Client: The target is dTDP-4-dehydrorhamnose reductase from Sulfobacillus.

Target sequence: MKHVIIGASGQVGTYLYQKLDQVREDVIGTYYRHPHSGYVSLDMRDKEAVKSLLSAVKPDVVWIPAAMANVDFCEDNPELSYEQNVRAPEMVAELASKQGARLVFFSTDYVFDGVNGPYQEKDPVHPIQVYGQHKVEMEQYLLTHVPHSLIIRPAWIYSRDDNARNFVYRVLSELKMGRSVKAVTDQWNTPTPSDGLVNMAWKALQDGFEGILHIVGPERLTRYELTQRIAKAFGYSPDLVEPVSTESFQLPAKRPLNGGLITQYPSYRLVAGRDFEPLF

Starting minibinder: MTFESPSEVYAVAILLFEKYADKFDEENFIRFDELLDEIEVSYDMYSEEMYIESLLNPDPNPEESQEIFAKYKKIQTEKYEKMYKFVEENL

Predicted structure:
Amino acid sequence: MKHVIIGASGQVGTYLYQKLDQVREDVIGTYYRHPHSGYVSLDMRDKEAVKSLLSAVKPDVVWIPAAMANVDFCEDNPELSYEQNVRAPEMVAELASKQGARLVFFSTDYVFDGVNGPYQEKDPVHPIQVYGQHKVEMEQYLLTHVPHSLIIRPAWIYSRDDNARNFVYRVLSELKMGRSVKAVTDQWNTPTPSDGLVNMAWKALQDGFEGILHIVGPERLTRYELTQRIAKAFGYSPDLVEPVSTESFQLPAKRPLNGGLITQYPSYRLVAGRDFEPLF
Amino acid sequence: MTFESPSEVYAVAILLFEKYADKFDEENFIRFDELLDEIEVSYDMYSEEMYIESLLNPDPNPEESQEIFAKYKKIQTEKYEKMYKFVEENL
């Protein structure tokens, strides 16, 4: 099949491009930021540029991993968040659908309020911050107006990349400087390896899966447990991870506390060693 | 230059990028993109430190939160000034 990845230079986009290339699919990556010598420059907000690219390539599948993903920034800048996370992706999806391409969109676990996690695909959404609200709006657009779309909800995505946006890298950077790392014991999620995410996204696409799918790591962990495992796996003492607890929020964006996702579809559950290479 | 917050610096940096990015050759575009990336990374670090701090200190406007805010407002402002200077020197 022919694929277009809108925003192939980001964390998920990088892994996705590599996966599709590895399985010998015909793939075109785009970037607006972070130039890459094999990718096409594209501002996804530019309707005529998107239309031109899709008309020239005639893809079977269009992937949208690109997002404004800092939740506090989205809360402080709701108009920028709406443009990047709603208006532009809706336009891309509309143009892709008019050409008969399947649309694959990456949503978020922040569509849930974190009162009674973990959550299945069938559970009602209740976002508690701007970022989650905008992702829900995009999901509703796809479910209503874009037939055969695949909507993937990951949670706490991590990778092997030496990038400050990667939680694993940030933890290791602090430990390497000889600093302790504080981590909460009462916030739960399902950390999701980037390689497992794209491997299962590819499987779901090949299977013809439509609608909402949770693709998450196999374990529900506290931030504390996750941080301790990272420390141990990289040869640092777990005692450098300081346990803390929390009862409140002071950030621009509210965070779900009792979070994490599970999938109601057993064949799409990630298995260590089979679907991803364990990092910790 | 004076800014109200780290968030404002990042938002203004995005606008500066959008205004001038298409006016650079490939080499200068890559450098300009790197300068904005430094601001984005710094903002993500600010956001994470504020998240952890708010979990530890539930009081409105805790002293540690004010220190993090001031620290990153300074870092962000310095990085923006570097980005702005790059525009002046190369356009």

Consultant: Every structure and binding outcome here is computed rather than measured.

Client: With D to I at position 37 of the binder, is the variant stronger or weaker than the starting design?

Consultant: Weaker, by prediction. D37, on the binder's second helix, hydrogen-bonds to target H34. Isoleucine cannot make that bond, and the variant finds no reliable placement. The starting design remains the incumbent.

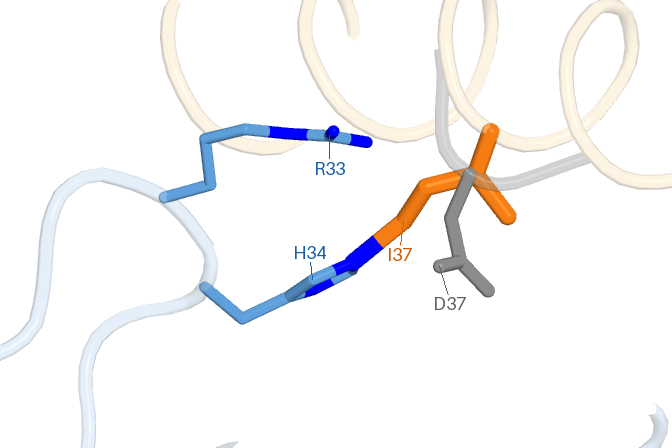
D to I at position 37, with the old side chain gray, the new one orange, and target R33 and H34 blue. Here and below, any dashes link polar atoms that lie close in one sampled model; the text goes by what most predictions agree on, which may be fewer bonds.

Client: Does the variant with D to E at position 44 hold the target more tightly?

Consultant: Seemingly yes, in the prediction, so it becomes the incumbent. On the second helix, D44 hydrogen-bonds to target N70 and forms a salt bridge with target R165. Glutamate keeps the hydrogen bond and also rests against N70, though the bridge disappears in this model, as does binder S47's bond to target D72. The longer side chain may simply fit N70 better.

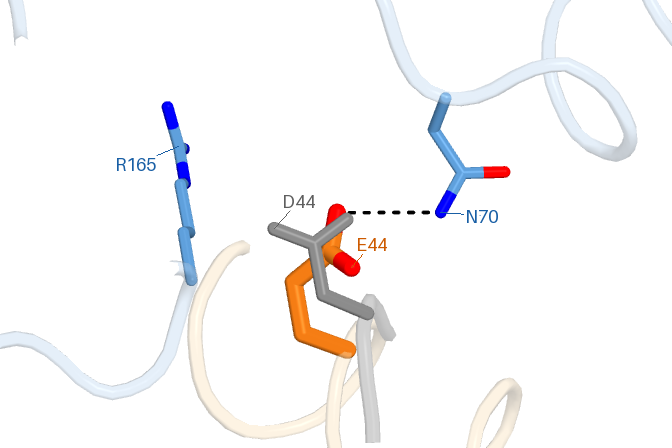
D to E at position 44, with target N70 and R165.

Client: Is binding preserved, improved or reduced following E to M at position 40?

Consultant: Predicted binding is reduced. E40, on the same helix, bridges target R33 and R165, whereas methionine only grazes target R33 and H34. Binder F29 also loses its packing on target Y31 and P35. These arginines probably need an acidic partner, and E40 stays.

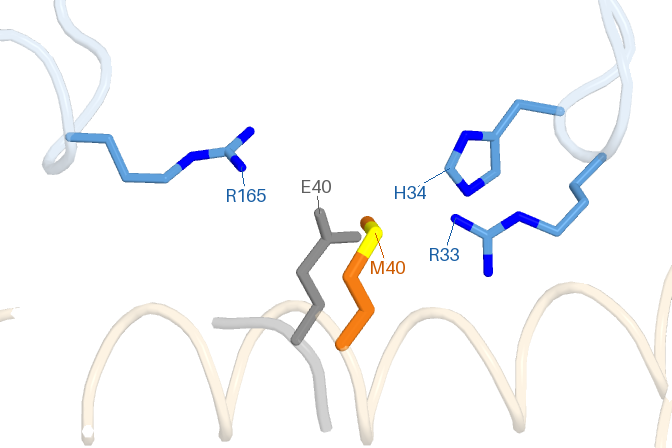
E to M at position 40, with target R33, H34 and R165.

Client: Does the binder do better with A to L at position 11 and E to K at position 48?

Consultant: No, it is predicted to be far worse, and both are dropped. A11, on the first helix, sits against target F73, while E48, on the second, pairs with target R170. The variant has no dependable pose. Crowding by leucine or repulsion of lysine could each be responsible.

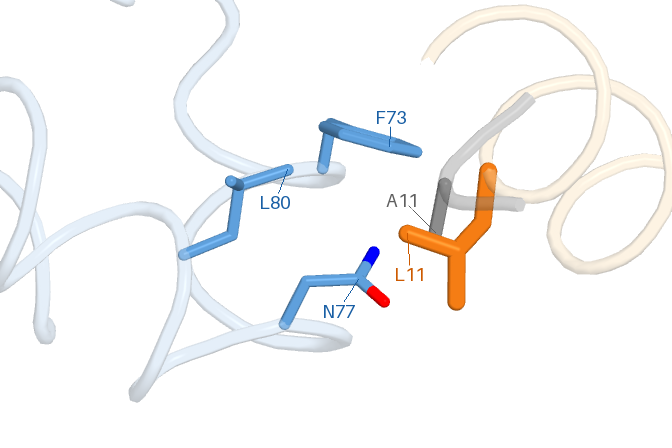
A to L at position 11, with target F73, N77 and L80.

Client: Is A to L at position 11 with S to A at position 47 stronger or weaker than the incumbent?

Consultant: Weaker in the prediction, so neither is kept. Binder S47 only brushes target N70 and D72, and again no trustworthy pose emerges. Leucine is common to both setbacks, suggesting little room beside target F73, but it is never tested alone.

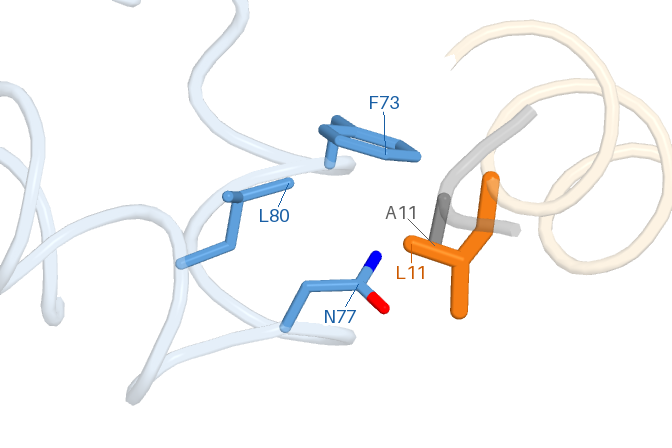
A to L at position 11, with target F73, N77 and L80.

Client: Do L to F at position 15 and D to L at position 37 tighten the hold?

Consultant: Seemingly not; the predicted grip loosens sharply, and the incumbent stands. L15, on the first helix, lightly touches target L80, and D37 now forms a salt bridge with target R33. The variant cannot be placed with confidence. Losing the aspartate is a plausible cause, though phenylalanine's bulk may contribute.

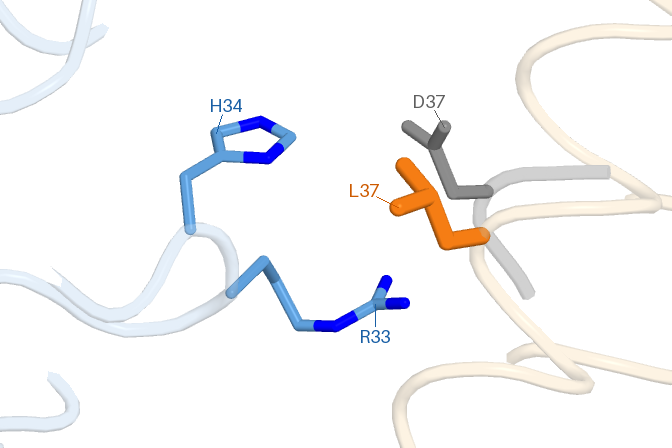
D to L at position 37, with target R33 and H34.

Client: What happens to binding following D to Y at position 37 and P to T at position 60?

Consultant: Computed binding is greatly reduced, and both are discarded. Tyrosine removes the charge facing target R33, while threonine replaces a loop proline that skims target Q250. The pose is again uncertain. The effects cannot be separated, but every replacement of D37 so far fits a need for its carboxylate.

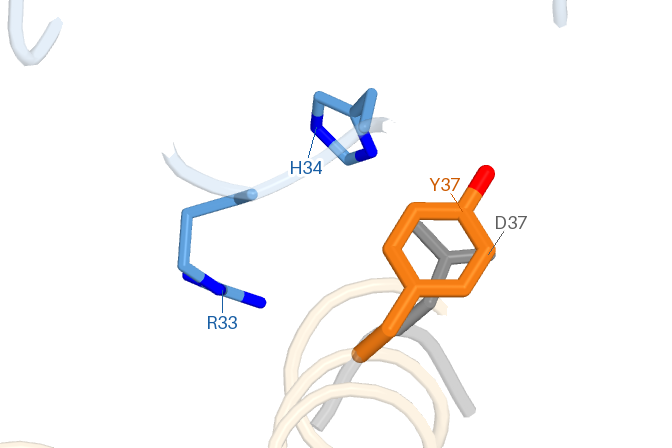
D to Y at position 37, with target R33 and H34.

Client: Does the binder bind better with E to Q at position 18?

Consultant: Yes, far better by prediction, making this the incumbent. E18, on the first helix, lies against target R45 and forms a salt bridge with it. Glutamine keeps the packing without the bridge, so the contacts do not explain the gain. One possibility is that a neutral amide better tolerates nearby target E83.

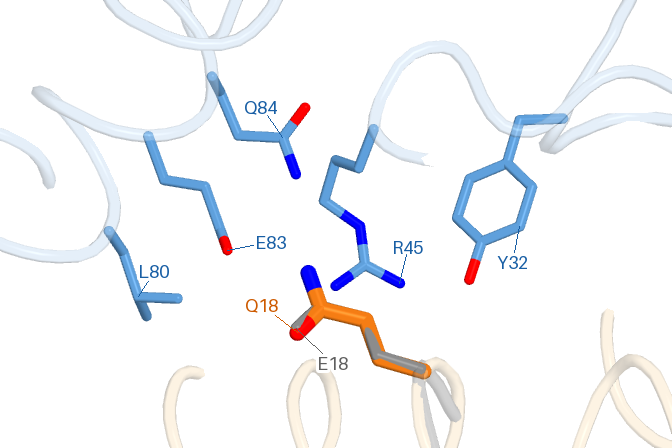
E to Q at position 18, with target Y32, R45, L80, E83 and Q84.

Client: Is the variant with I to H at position 14 a stronger or weaker binder?

Consultant: Much weaker, as modelled, so I14 stays. This first-helix isoleucine presses against target F73, and with histidine no convincing pose is found. A polar ring is probably a poor substitute in this hydrophobic contact.

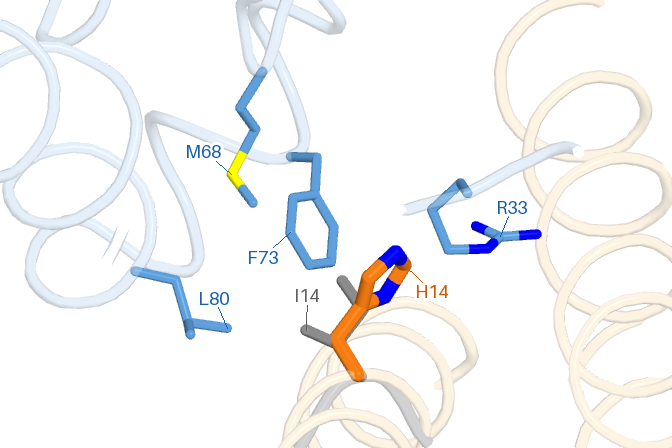
I to H at position 14, laid onto the earlier design's pose, with target R33, M68, F73 and L80.

Client: With V to T at position 9 and Q to A at position 76, does it hold on more tightly?

Consultant: Seemingly yes, the prediction says, and both enter the incumbent. Neither position, on the first and third helices respectively, touches the target consistently before or after. Elsewhere, binder Y43 gains a hydrogen bond to target F73's backbone, and binder S54's backbone gains one to target S248, while binder L55 leaves target V244. The benefit is presumably indirect and cannot be assigned to either mutation.

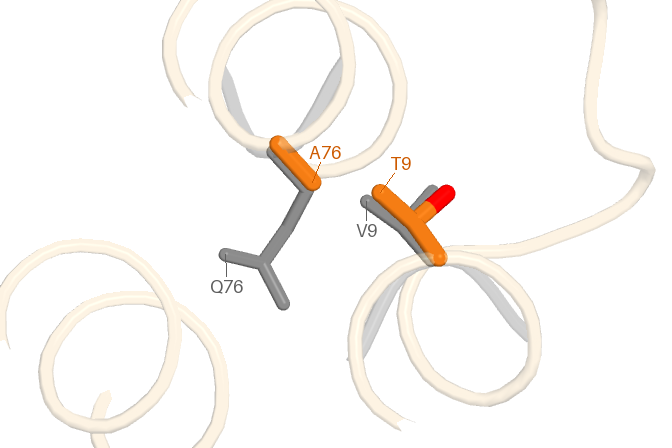
V to T at position 9 and Q to A at position 76, with no target residue close enough to draw.

Client: Is binding preserved, improved or reduced following A to G at position 11 and Q to R at position 18?

Consultant: Heavily reduced, in the prediction, and neither carries forward. Glycine only grazes target F73, where alanine packs, and may loosen the helix. Binder Q18 hydrogen-bonds to target R45 in the incumbent. Arginine instead bonds with target E83 and Q84 and packs on target Y32, but puts positive charge beside R45. Either mutation could outweigh those new contacts.

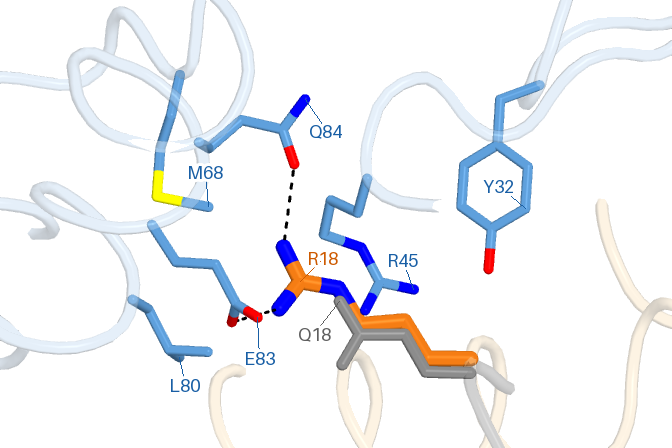
Q to R at position 18, with target Y32, R45, M68, L80, E83 and Q84.

Client: Does it bind better with E to D at position 40?

Consultant: No, predicted binding is worse, so E40 remains. Here glutamate pairs with target R33, whereas the shorter aspartate pairs with target R165, and binder Y43 loses its bond to target F73's backbone. Taken with methionine's result, this suggests that both charge and reach matter.

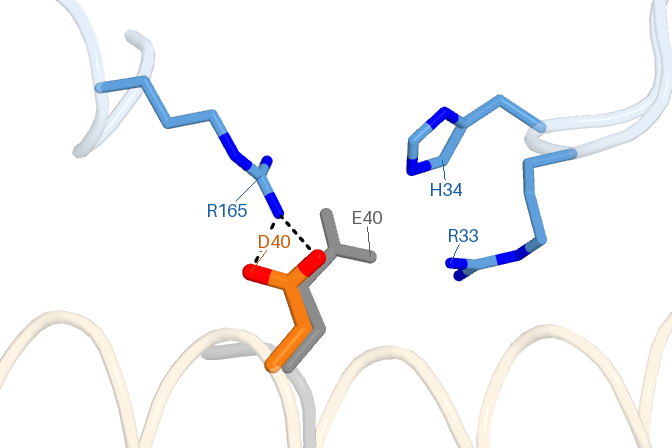
E to D at position 40, with target R33, H34 and R165.

Client: Is D to T at position 33 stronger or weaker than the incumbent?

Consultant: Far weaker by prediction, and it is set aside. Binder D33, on the second helix, forms a salt bridge with target R33, hydrogen-bonds to target H34's backbone and packs on target P35. Threonine keeps only packing and a hydrogen bond with R33, and binder I30 loses P35 too. The aspartate appears to anchor this target loop.

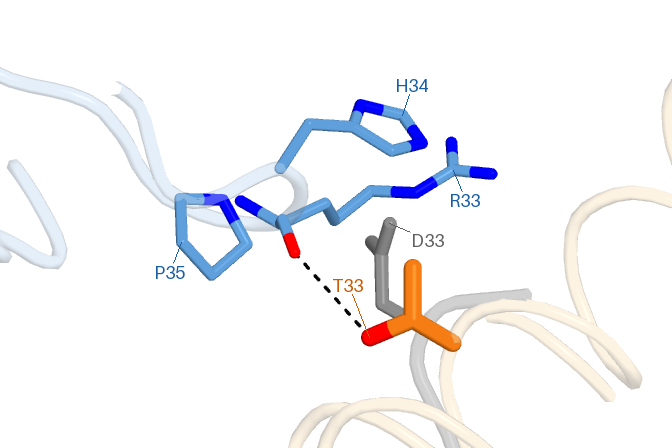
D to T at position 33, with target R33, H34 and P35.

Client: Does E to K at position 44 give a tighter hold?

Consultant: Seemingly not; the modelled grip loosens greatly, so E44 stays. In the current incumbent, it bonds to target N70 and also bridges to target R165. Lysine loses both and brings its positive charge near R165, which likely repels it. Farther along, binder Y51 loses its hydrogen bond to target Q187.

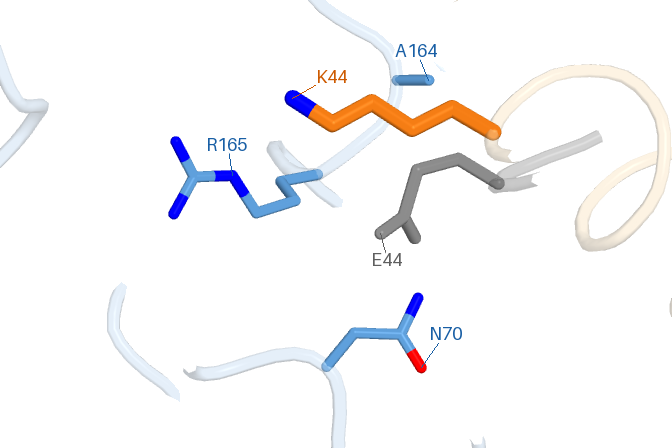
E to K at position 44, with target N70, A164 and R165.

Client: How does binding fare following L to V at position 36 and S to K at position 65?

Consultant: Predicted binding is improved, and both are kept. On the second helix, valine packs on target R33 as leucine does. On the third, lysine just reaches target Q250, where serine has no lasting contact. Binder Y51, S54 and L55 gain contacts with target R255, Q250 and S248 respectively, though binder Q18 loses its hydrogen bond to target R45. Closer seating on the Q250 loop may explain the gain, but neither mutation is isolated.

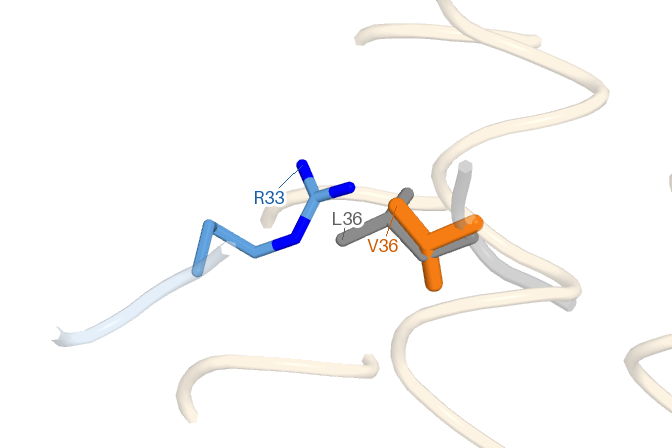
L to V at position 36, with target R33.

Client: Which design is best overall?

Consultant: That last variant, predicted to bind far better than the start, with a confidently modelled interface. It carries V to T at position 9, E to Q at 18, L to V at 36, D to E at 44, S to K at 65 and Q to A at 76.

Final sequence: MTFESPSETYAVAILLFQKYADKFDEENFIRFDELVDEIEVSYEMYSEEMYIESLLNPDPNPEEKQEIFAKYKKIATEKYEKMYKFVEENL

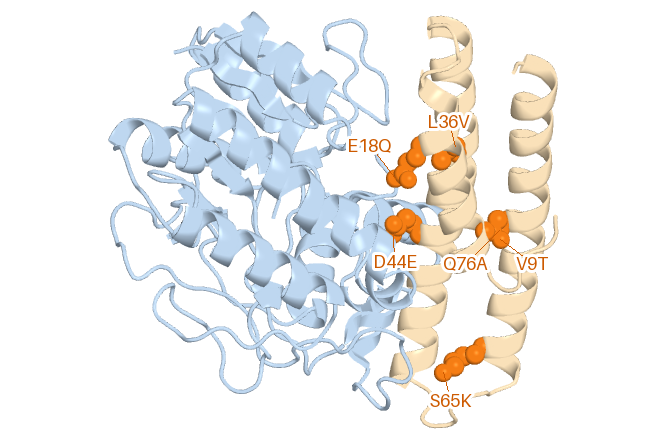
The whole final complex, with the target pale blue, the binder pale orange and side chains that differ from the start as orange spheres.

Client: What does this target want from a binder?

Consultant: The predictions favor acids along the second helix: D33, D37 and E40 facing target R33, H34 and R165, and E44 beside target N70. Around target F73, they favor hydrophobic packing from binder Y10, I14 and Y43, probably with a small alanine at position 11. Beside target R45, neutral glutamine is preferred at position 18. Binder Y51, S54, L55 and L56 hold the target's stretch from V244 to R255, though their side chains go untested.

The predictions argue against removing those acids, shortening E40, or placing histidine at position 14 or lysine at 44. Leucine or glycine at 11, arginine at 18 and lysine at 48 also look unfavorable, although each appears only alongside another mutation.